# Fitting a helical minibinder to a glycosyl transferase

The target was a family 2 glycosyl transferase sequence from Bacteroidota: MKVSIIIPTFKDWDRLNLCLQALQHQTYSHDLFEVIVVNNAPEDLKPRDLAIPENGTVINEFKPGSYAARNAALAICKGSIVGFTDSDCVPDKNWIRNAVEYFKEHPETERIGGAIQIFYKERRPSKVELYDKIFAFPQKAYVQSGNAVTANMFTYTESFNKIGLFDSNLLSGGDYQWGKRAYLAGSKIDYVPNVLVKHPARPSVKELVIKAKRVGKGQAKFSKNKSNESFGLLKLLSLFKPRLWEIKMIFQKEHNIGLVNKLYLVFLRHYIVLVGDLSRIRN

The starting binder had 69 residues: SPDPPAIVAEKKYLYGAYYFLTVGEEKFIEEMKELYEKNKDGMDDDDKEFLQGYVETVRALSRIKKKLL

In silico complex, binder last:
């Protein structure tokens, strides 16, 4: 089965190079997959020493946003299966092979959400890195809701003919919006933990805030397009309700986090959520 | 109950901005400034960014509250 791997990139050639090196070492036959990199900053020219595999191509997309970039690759891809990852991800050596084998063994499955393993800068993670391990990519939970993030998702290419493309006007949440359409169309998705990519933990609170603001701005566009909602005092108060499920996630034994750090993470989570909510309200 | 200050402190931390909306932004900000002054020598750049950003976010939400009232 032929696979197209789609990777949007924006001013991040160094981490993309590590991603492409991991794609050079895939155990799936290189004659059976292609790599399409989409440079979403065309003025930032591809380095001459970029480790593009023999089966790789770099194209440009001028319309801002990673979903516009992914759509550009979808328009030219030749595989019957498409896989998505990000330029800062490092796919496992069996990533493509395990996805293809899963589709062959489960003909009713139309989409795969794969595992995303957070890795740290140092052997011992910082409090910020622990936060990101817990909250960055709850992929199993997303799949239970019928969605997967494009950091690790495989689907049949024909699904984009049936369901349509990503909404290229969304700067954030386009994977959720597309996944919802796919779910409503009856597209079955499975969580497949051996379809694995590694993702670096965010290194600082500043980086967590940048992400939260971007996600909140994207949610504002979705809310305006979906309903005529007004913001009132009761809605403001609802932003401050305790999130017991998130507290439970922090306290899970498998994280092996001391009590002081658990308490720090509870308050850090509340802060980051409020940042996103404020961004959504302002936009 | 013999420990009302501990119960009040727990409510402040679990319902921080709800408490802010009922008690006032000024008291929340005063408590955060005291926390900073007591602990600043042990705080790294992320701790400082977190605390300062929390105060700024609560101030922004207070302005929205004033428009709604």
């Amino acid at each position: 089965m032929k696979v197209s791997i789609i990777i949007p990139t924006f001013k991040d050639w160094d981490r993309l190079n590590l991603c492409l090196q991991a794609l050079q070492h895939q155990t799936y036959s290189h004659d059976l997959f292609e790599v399409i990199v989409v440079n979403n900053a065309p003025e930032d020219l591809k380095p001459r020493d970029l480790a593009i595999p023999e089966n790789g191509t770099v194209i440009n997309e001028f319309k801002p946003g990673s979903y516009a970039a992914r759509n550009a690759a979808l328009a030219i891809c030749k595989g019957s299966i498409v896989g998505f990852t990000d330029s800062d991800c490092v796919p496992d050596k069996n990533w493509i092979r395990n996805a293809v084998e899963y589709f062959k063994e489960h003909p009713e499955t139309e989409r795969i959400g794969g595992a995303i393993q957070i890795f740290y800068k140092e052997r011992r993670p910082s409090k910020v890195e622990l936060y990101d391990k817990i909250f960055a990519f709850p992929q199993k939970a997303y799949v239970q809701s019928g969605n997967a993030v494009t950091a690790n998702m495989f689907t049949y290419t024909e699904s984009f003919n049936k369901i349509g493309l990503f909404d290229s006007n969304l700067l954030s949440g386009g994977d959720y919006q597309w996944g919802k359409r796919a779910y409503l169309a009856g597209s079955k998705i499975d969580y497949v933990p051996n379809v694995l990519v590694k993702h670096p933990a965010r290194p600082s609170v500043k980086e967590l805030v940048i992400k939260a603001k971007r996600v909140g701005k994207g949610q504002a566009k979705f809310s305006k397009n979906k309903s005529n909602e007004s913001f009132g005092l009761l809605k403001l108060l609802s932003l401050f309700k305790p999130r017991l499920w998130e507290i439970k996630m922090i306290f899970q034994k498998e994280h092996n986090i001391g009590l002081v750090n658990k308490l720090y993470l509870v308050f850090l989570r509340h802060y980051i959520v409020l940042v996103g909510d404020l961004s959504r309200i302002r936009n | 109950s013999p420990d009302p200050p501990a119960i009040v402190a727990e409510k402040k931390y679990l319902y921080g901005a709800y408490y802010f909306l009922t008690v006032g932004e000024e008291k929340f900000i005063e408590e955060m400034k005291e926390l900073y002054e007591k602990n600043k020598d042990g705080m790294d750049d992320d701790d400082k960014e977190f605390l300062q950003g929390y105060v700024e976010t609560v101030r922004a939400l207070s302005r929205i509250k004033k428009k709604l009232l």

The site was mostly helical and rich in hydrophobic side chains, including target L236, L237, F240, Y264, F267, Y271, L274 and L278, with charged K127 and R282 at its edges. The binder laid its third helix along this surface, with its first helix alongside. All structures and binding effects here were computed, and none was measured.

Each mutant carried one substitution and was compared with the current lead, the best design up to that point.

## The body of helix 3

I'd call L61F a predicted winner for binding the target. The binder's leucine had touched target F240 and L274. Phenylalanine kept those neighbors and also reached L236, L239, D277, L278 and I281, so the larger ring probably filled a mostly hydrophobic hollow that leucine had only partly occupied. This mutant became the current lead.

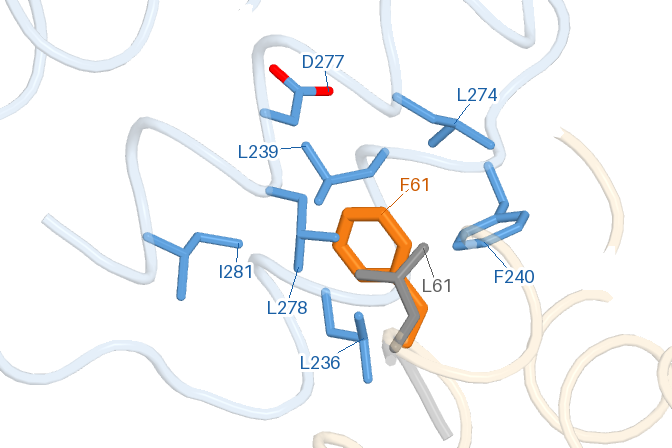
L61F beside target L236, L239, F240, L274, D277, L278 and I281, with the old side chain gray, the new one orange and target residues blue. In every panel, a dashed line is a polar contact in that particular model; the text follows the consensus of the predictions, so the two can differ.

For G53I, the predicted binding verdict was strongly unfavorable. Binder G53, also in helix 3, had only grazed target Y271, and with isoleucine there the binder had no reliable placement on the target. A bulky, branched side chain may simply not fit where the two helices pass so close. Glycine stayed.

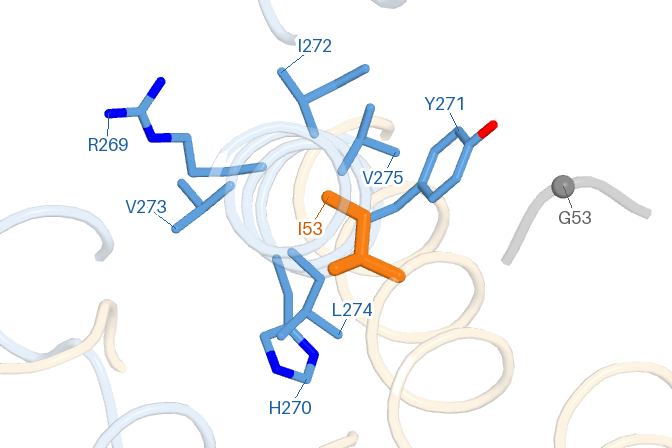
G53I laid onto the earlier design's pose, near target H270, Y271, L274 and V275.

## Around target F267 and the flank of the site

The binder bearing E10M was predicted to engage the target more tightly than the current lead. Binder E10, in helix 1, had made no consistent contact, whereas methionine rested against target F267. Binder A9 also picked up F267, and binder F20 met target L237. A nonpolar side chain likely suited this aromatic surface better than a carboxylate, which is costly to pull out of water. E10M joined L61F in the current lead.

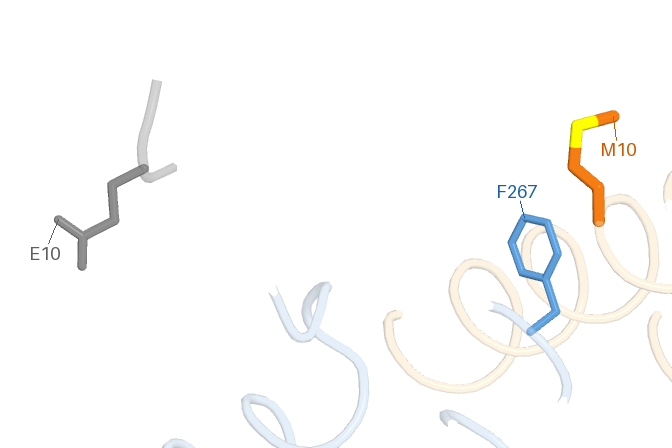
E10M next to target F267, with the old binder laid onto the new pose.

Judged against the current lead, G42S made no real difference to predicted binding. Neither glycine nor serine held a contact with the target from this spot in helix 2. Binder A9 gained a contact with target Y264, but with no evident benefit, and the substitution was not kept.

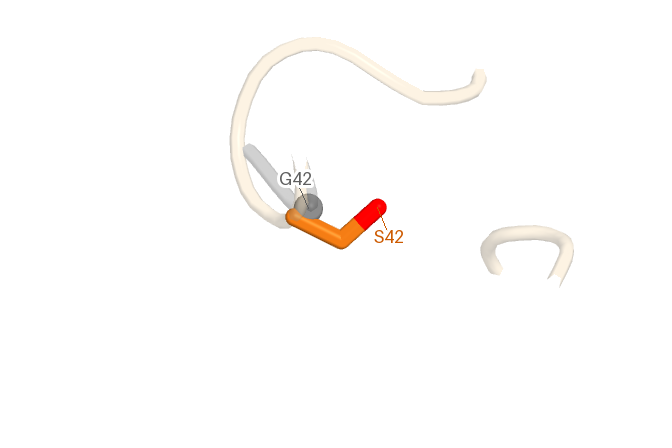
G42S, with no target residue close enough to be drawn.

I'd call M10I neutral for predicted binding. Isoleucine leaned on target F267 just as the binder's methionine had. Since a branched side chain served about as well as a flexible one, the earlier gain probably came from replacing glutamate with something hydrophobic, more than from methionine's particular shape. The current lead kept M10.

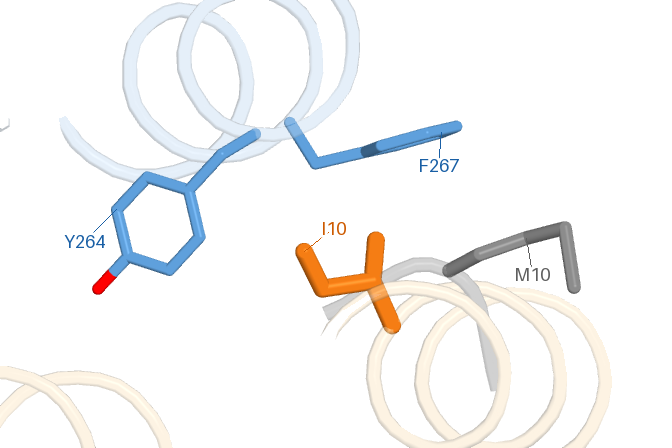
M10I alongside target Y264 and F267.

With Y13E, the computed verdict was unfavorable. Binder Y13, in helix 1, had hydrogen-bonded to the backbone of target F240 while lying against F267 and H270. Glutamate retained only the F267 contact. Nearby, binder A9 lost target F267 and binder F20 lost L237, although binder L21 gained F240. The shorter, charged side chain apparently could not bridge these parts of the site, so tyrosine stayed.

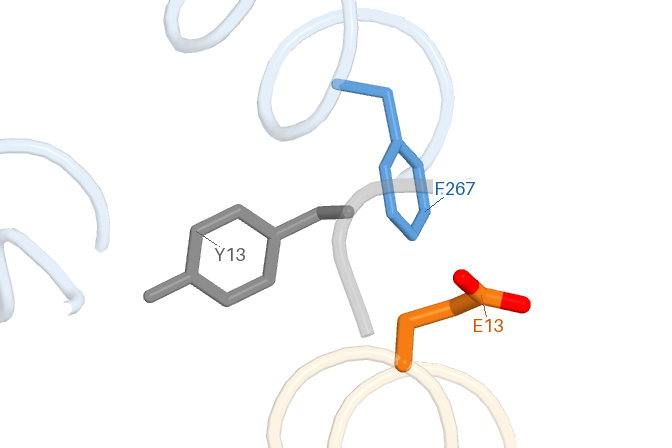
Y13E near target F267, with the old binder laid onto the new pose.

## The polar groups of helix 3

The binder carrying D46N was expected to hold the target about as tightly as the current lead. At the start of helix 3, aspartate and asparagine both nestled against target V128, S204 and V205, and both hydrogen-bonded to the V205 backbone. An amide can accept that bond much as a carboxylate can, which suggests the negative charge was dispensable. D46 was retained.

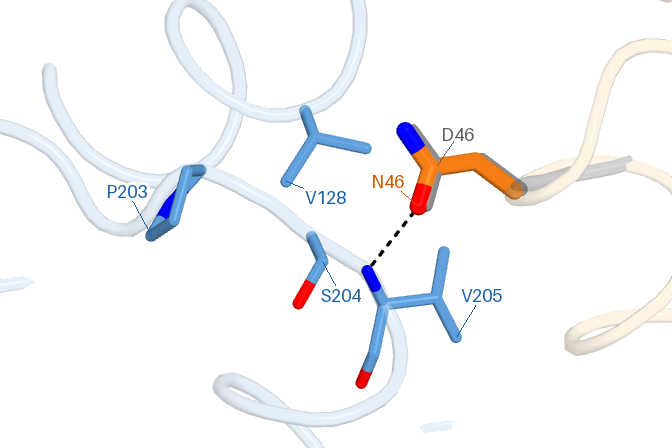
D46N among target V128, P203, S204 and V205.

Compared with the current lead, Y54F left modelled binding essentially unchanged. Binder Y54 had hydrogen-bonded to target H270 in the starting design, but by this stage its only steady contact was with Y271. Phenylalanine preserved that contact, so the hydroxyl seemed to add little. The substitution was not carried forward.

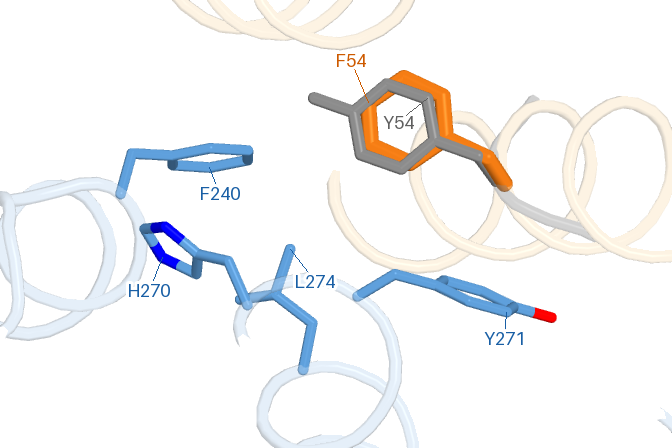
Y54F with target F240, H270, Y271 and L274.

## Helix 1, from target F240 to Y264

I'd call Y13L a loser for predicted binding. Leucine kept the binder's contacts with target F267 and H270, but it could not make tyrosine's hydrogen bond to the F240 backbone. Glutamate had lost the same bond. With both a charged and a hydrophobic replacement falling short, the likely requirement was the long aromatic side chain with its hydroxyl tip, though neither mutant separated ring from hydroxyl. Y13 remained.

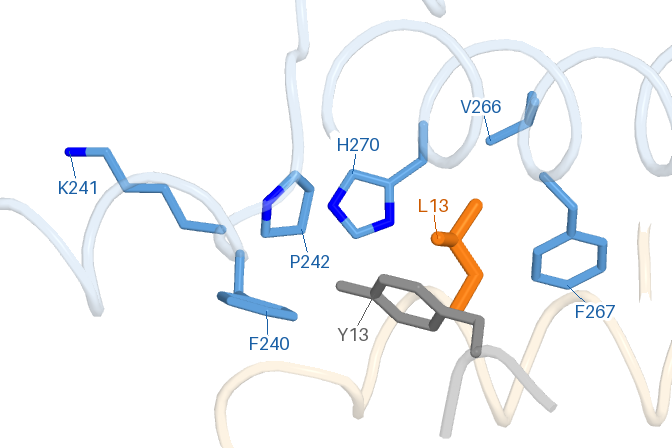
Y13L near target F240, K241, P242, F267 and H270.

Looking at A9V, the modelled binding verdict was neutral. The binder's alanine had touched target F267, while valine touched Y264 instead. Trading one aromatic neighbor for another apparently brought no net gain, and the current lead kept alanine.

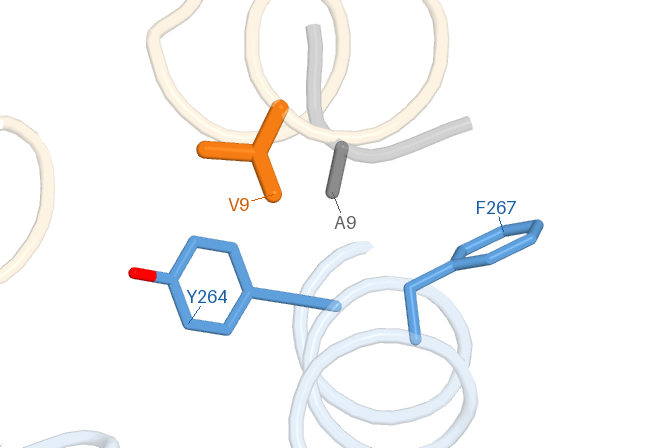
A9V beside target Y264 and F267.

## Helix 3, from target Y264 to L236

The binder bearing F50H was predicted to grip the target more tightly than the current lead. Binder F50 had sat against target Y264, F267, L268 and Y271. Histidine stayed in touch with L268 and Y271 while forming hydrogen bonds to Y264 and the backbone of F267. Elsewhere, binder A9 gained target Y264 and binder F20 lost L237.

Although this patch looked hydrophobic, it offered polar partners that phenylalanine could not use. Histidine probably did better by satisfying them while still presenting a flat ring. F50H entered the current lead alongside L61F and E10M.

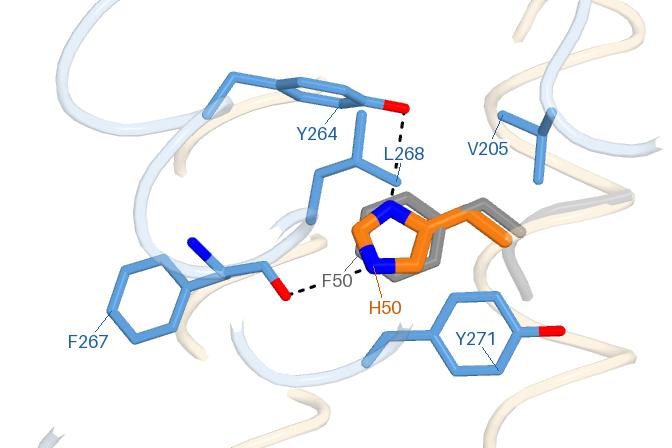
F50H surrounded by target V205, Y264, F267, L268 and Y271.

Judged against that lead, K65L sharply diminished predicted binding. Near the end of helix 3, lysine and leucine both touched target L236. Binder F61 gained a contact with target I281 and binder I64 one with L236, while binder L68 lost F231. These modest shifts did not explain so large a drop. Lysine was kept, a reminder that a hydrophobic neighbor does not always call for a hydrophobic replacement.

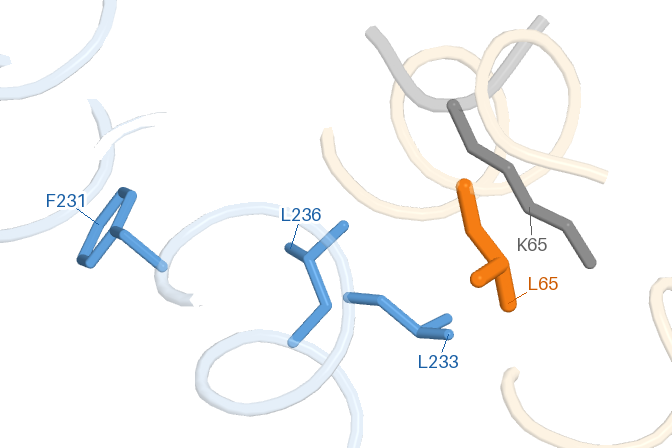
K65L near target F231, L233 and L236.

## Behind the contact surface

I'd call G16A a heavy loser for predicted binding. Binder G16, in helix 1, had no consistent target contact, yet with alanine the complex no longer had a dependable pose. Alanine normally favors a helix more than glycine does, so one possibility is that its methyl group crowded a tight spot within the binder. The substitution was dropped.

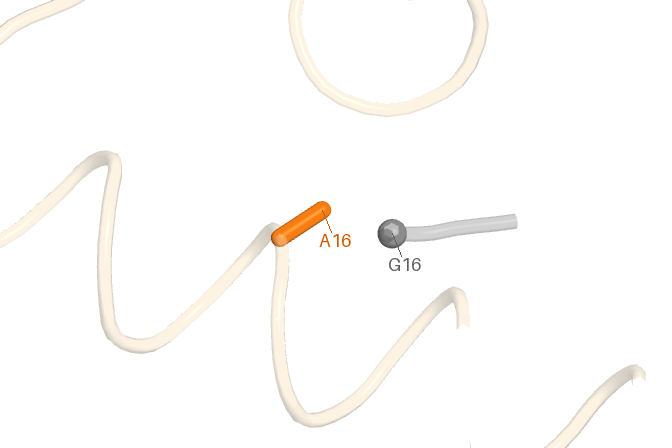
G16A, with no target residue near enough to show.

For M32A, the computed binding verdict was strongly unfavorable. Neither side chain held a target contact from this position in helix 2, and the only change, a contact gained between binder F61 and target F240, did not account for the loss. Methionine may have supported the binder's core and so helped position the other helices. M32 stayed.

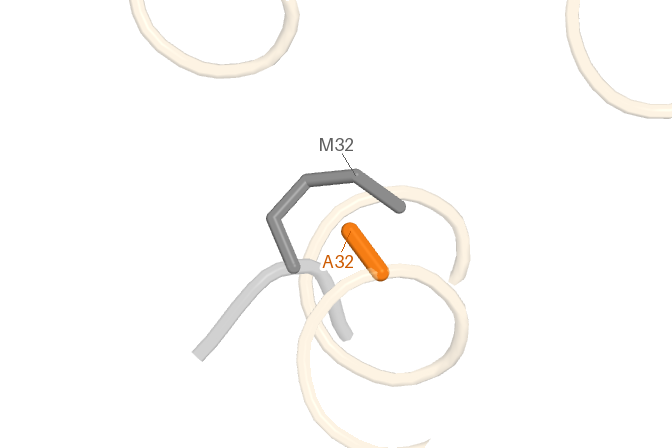
M32A, with no target residue within drawing range.

## What this target wants

The best design combined E10M, F50H and L61F. It had a confidently modelled interface and was predicted to bind far better than the starting design.

Its sequence was: SPDPPAIVAMKKYLYGAYYFLTVGEEKFIEEMKELYEKNKDGMDDDDKEHLQGYVETVRAFSRIKKKLL

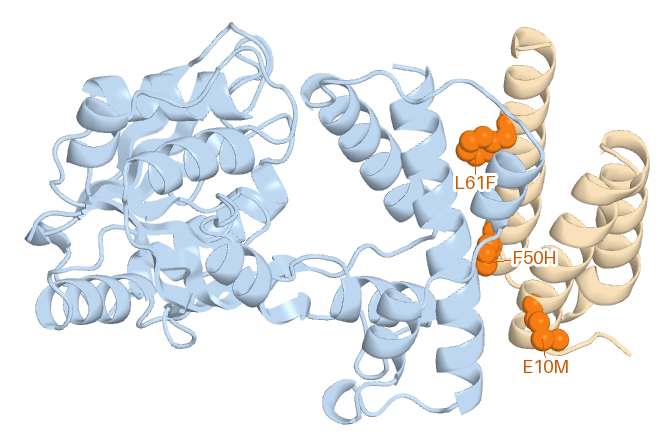
The final complex, with the target pale blue, the binder pale orange and the side chains that differ from the start as orange spheres.

The predictions favored a broad hydrophobic interface with well-placed hydrogen bonds. On binder helix 3, they favored a large aromatic ring at position 61, against target L239, L274 and L278, and histidine at 50, bonding to target Y264 and the F267 backbone. On helix 1, they favored methionine or isoleucine at 10, against target F267, and tyrosine at 13, reaching the F240 backbone.

Binder position 54 accepted either tyrosine or phenylalanine, 46 aspartate or asparagine, 9 alanine or valine, and 42 glycine or serine. In the final model, binder A17, F20 and L21 also covered target F240, while binder D44 and D47 formed salt bridges with target K127, though no mutant tested these positions.

The predictions argued against enlarging binder G16 or G53, trimming M32 to alanine, replacing Y13 with glutamate or leucine, and swapping K65 for leucine. Extra bulk was favored where the target seemed to have room for it, and even residues with little or no target contact needed care.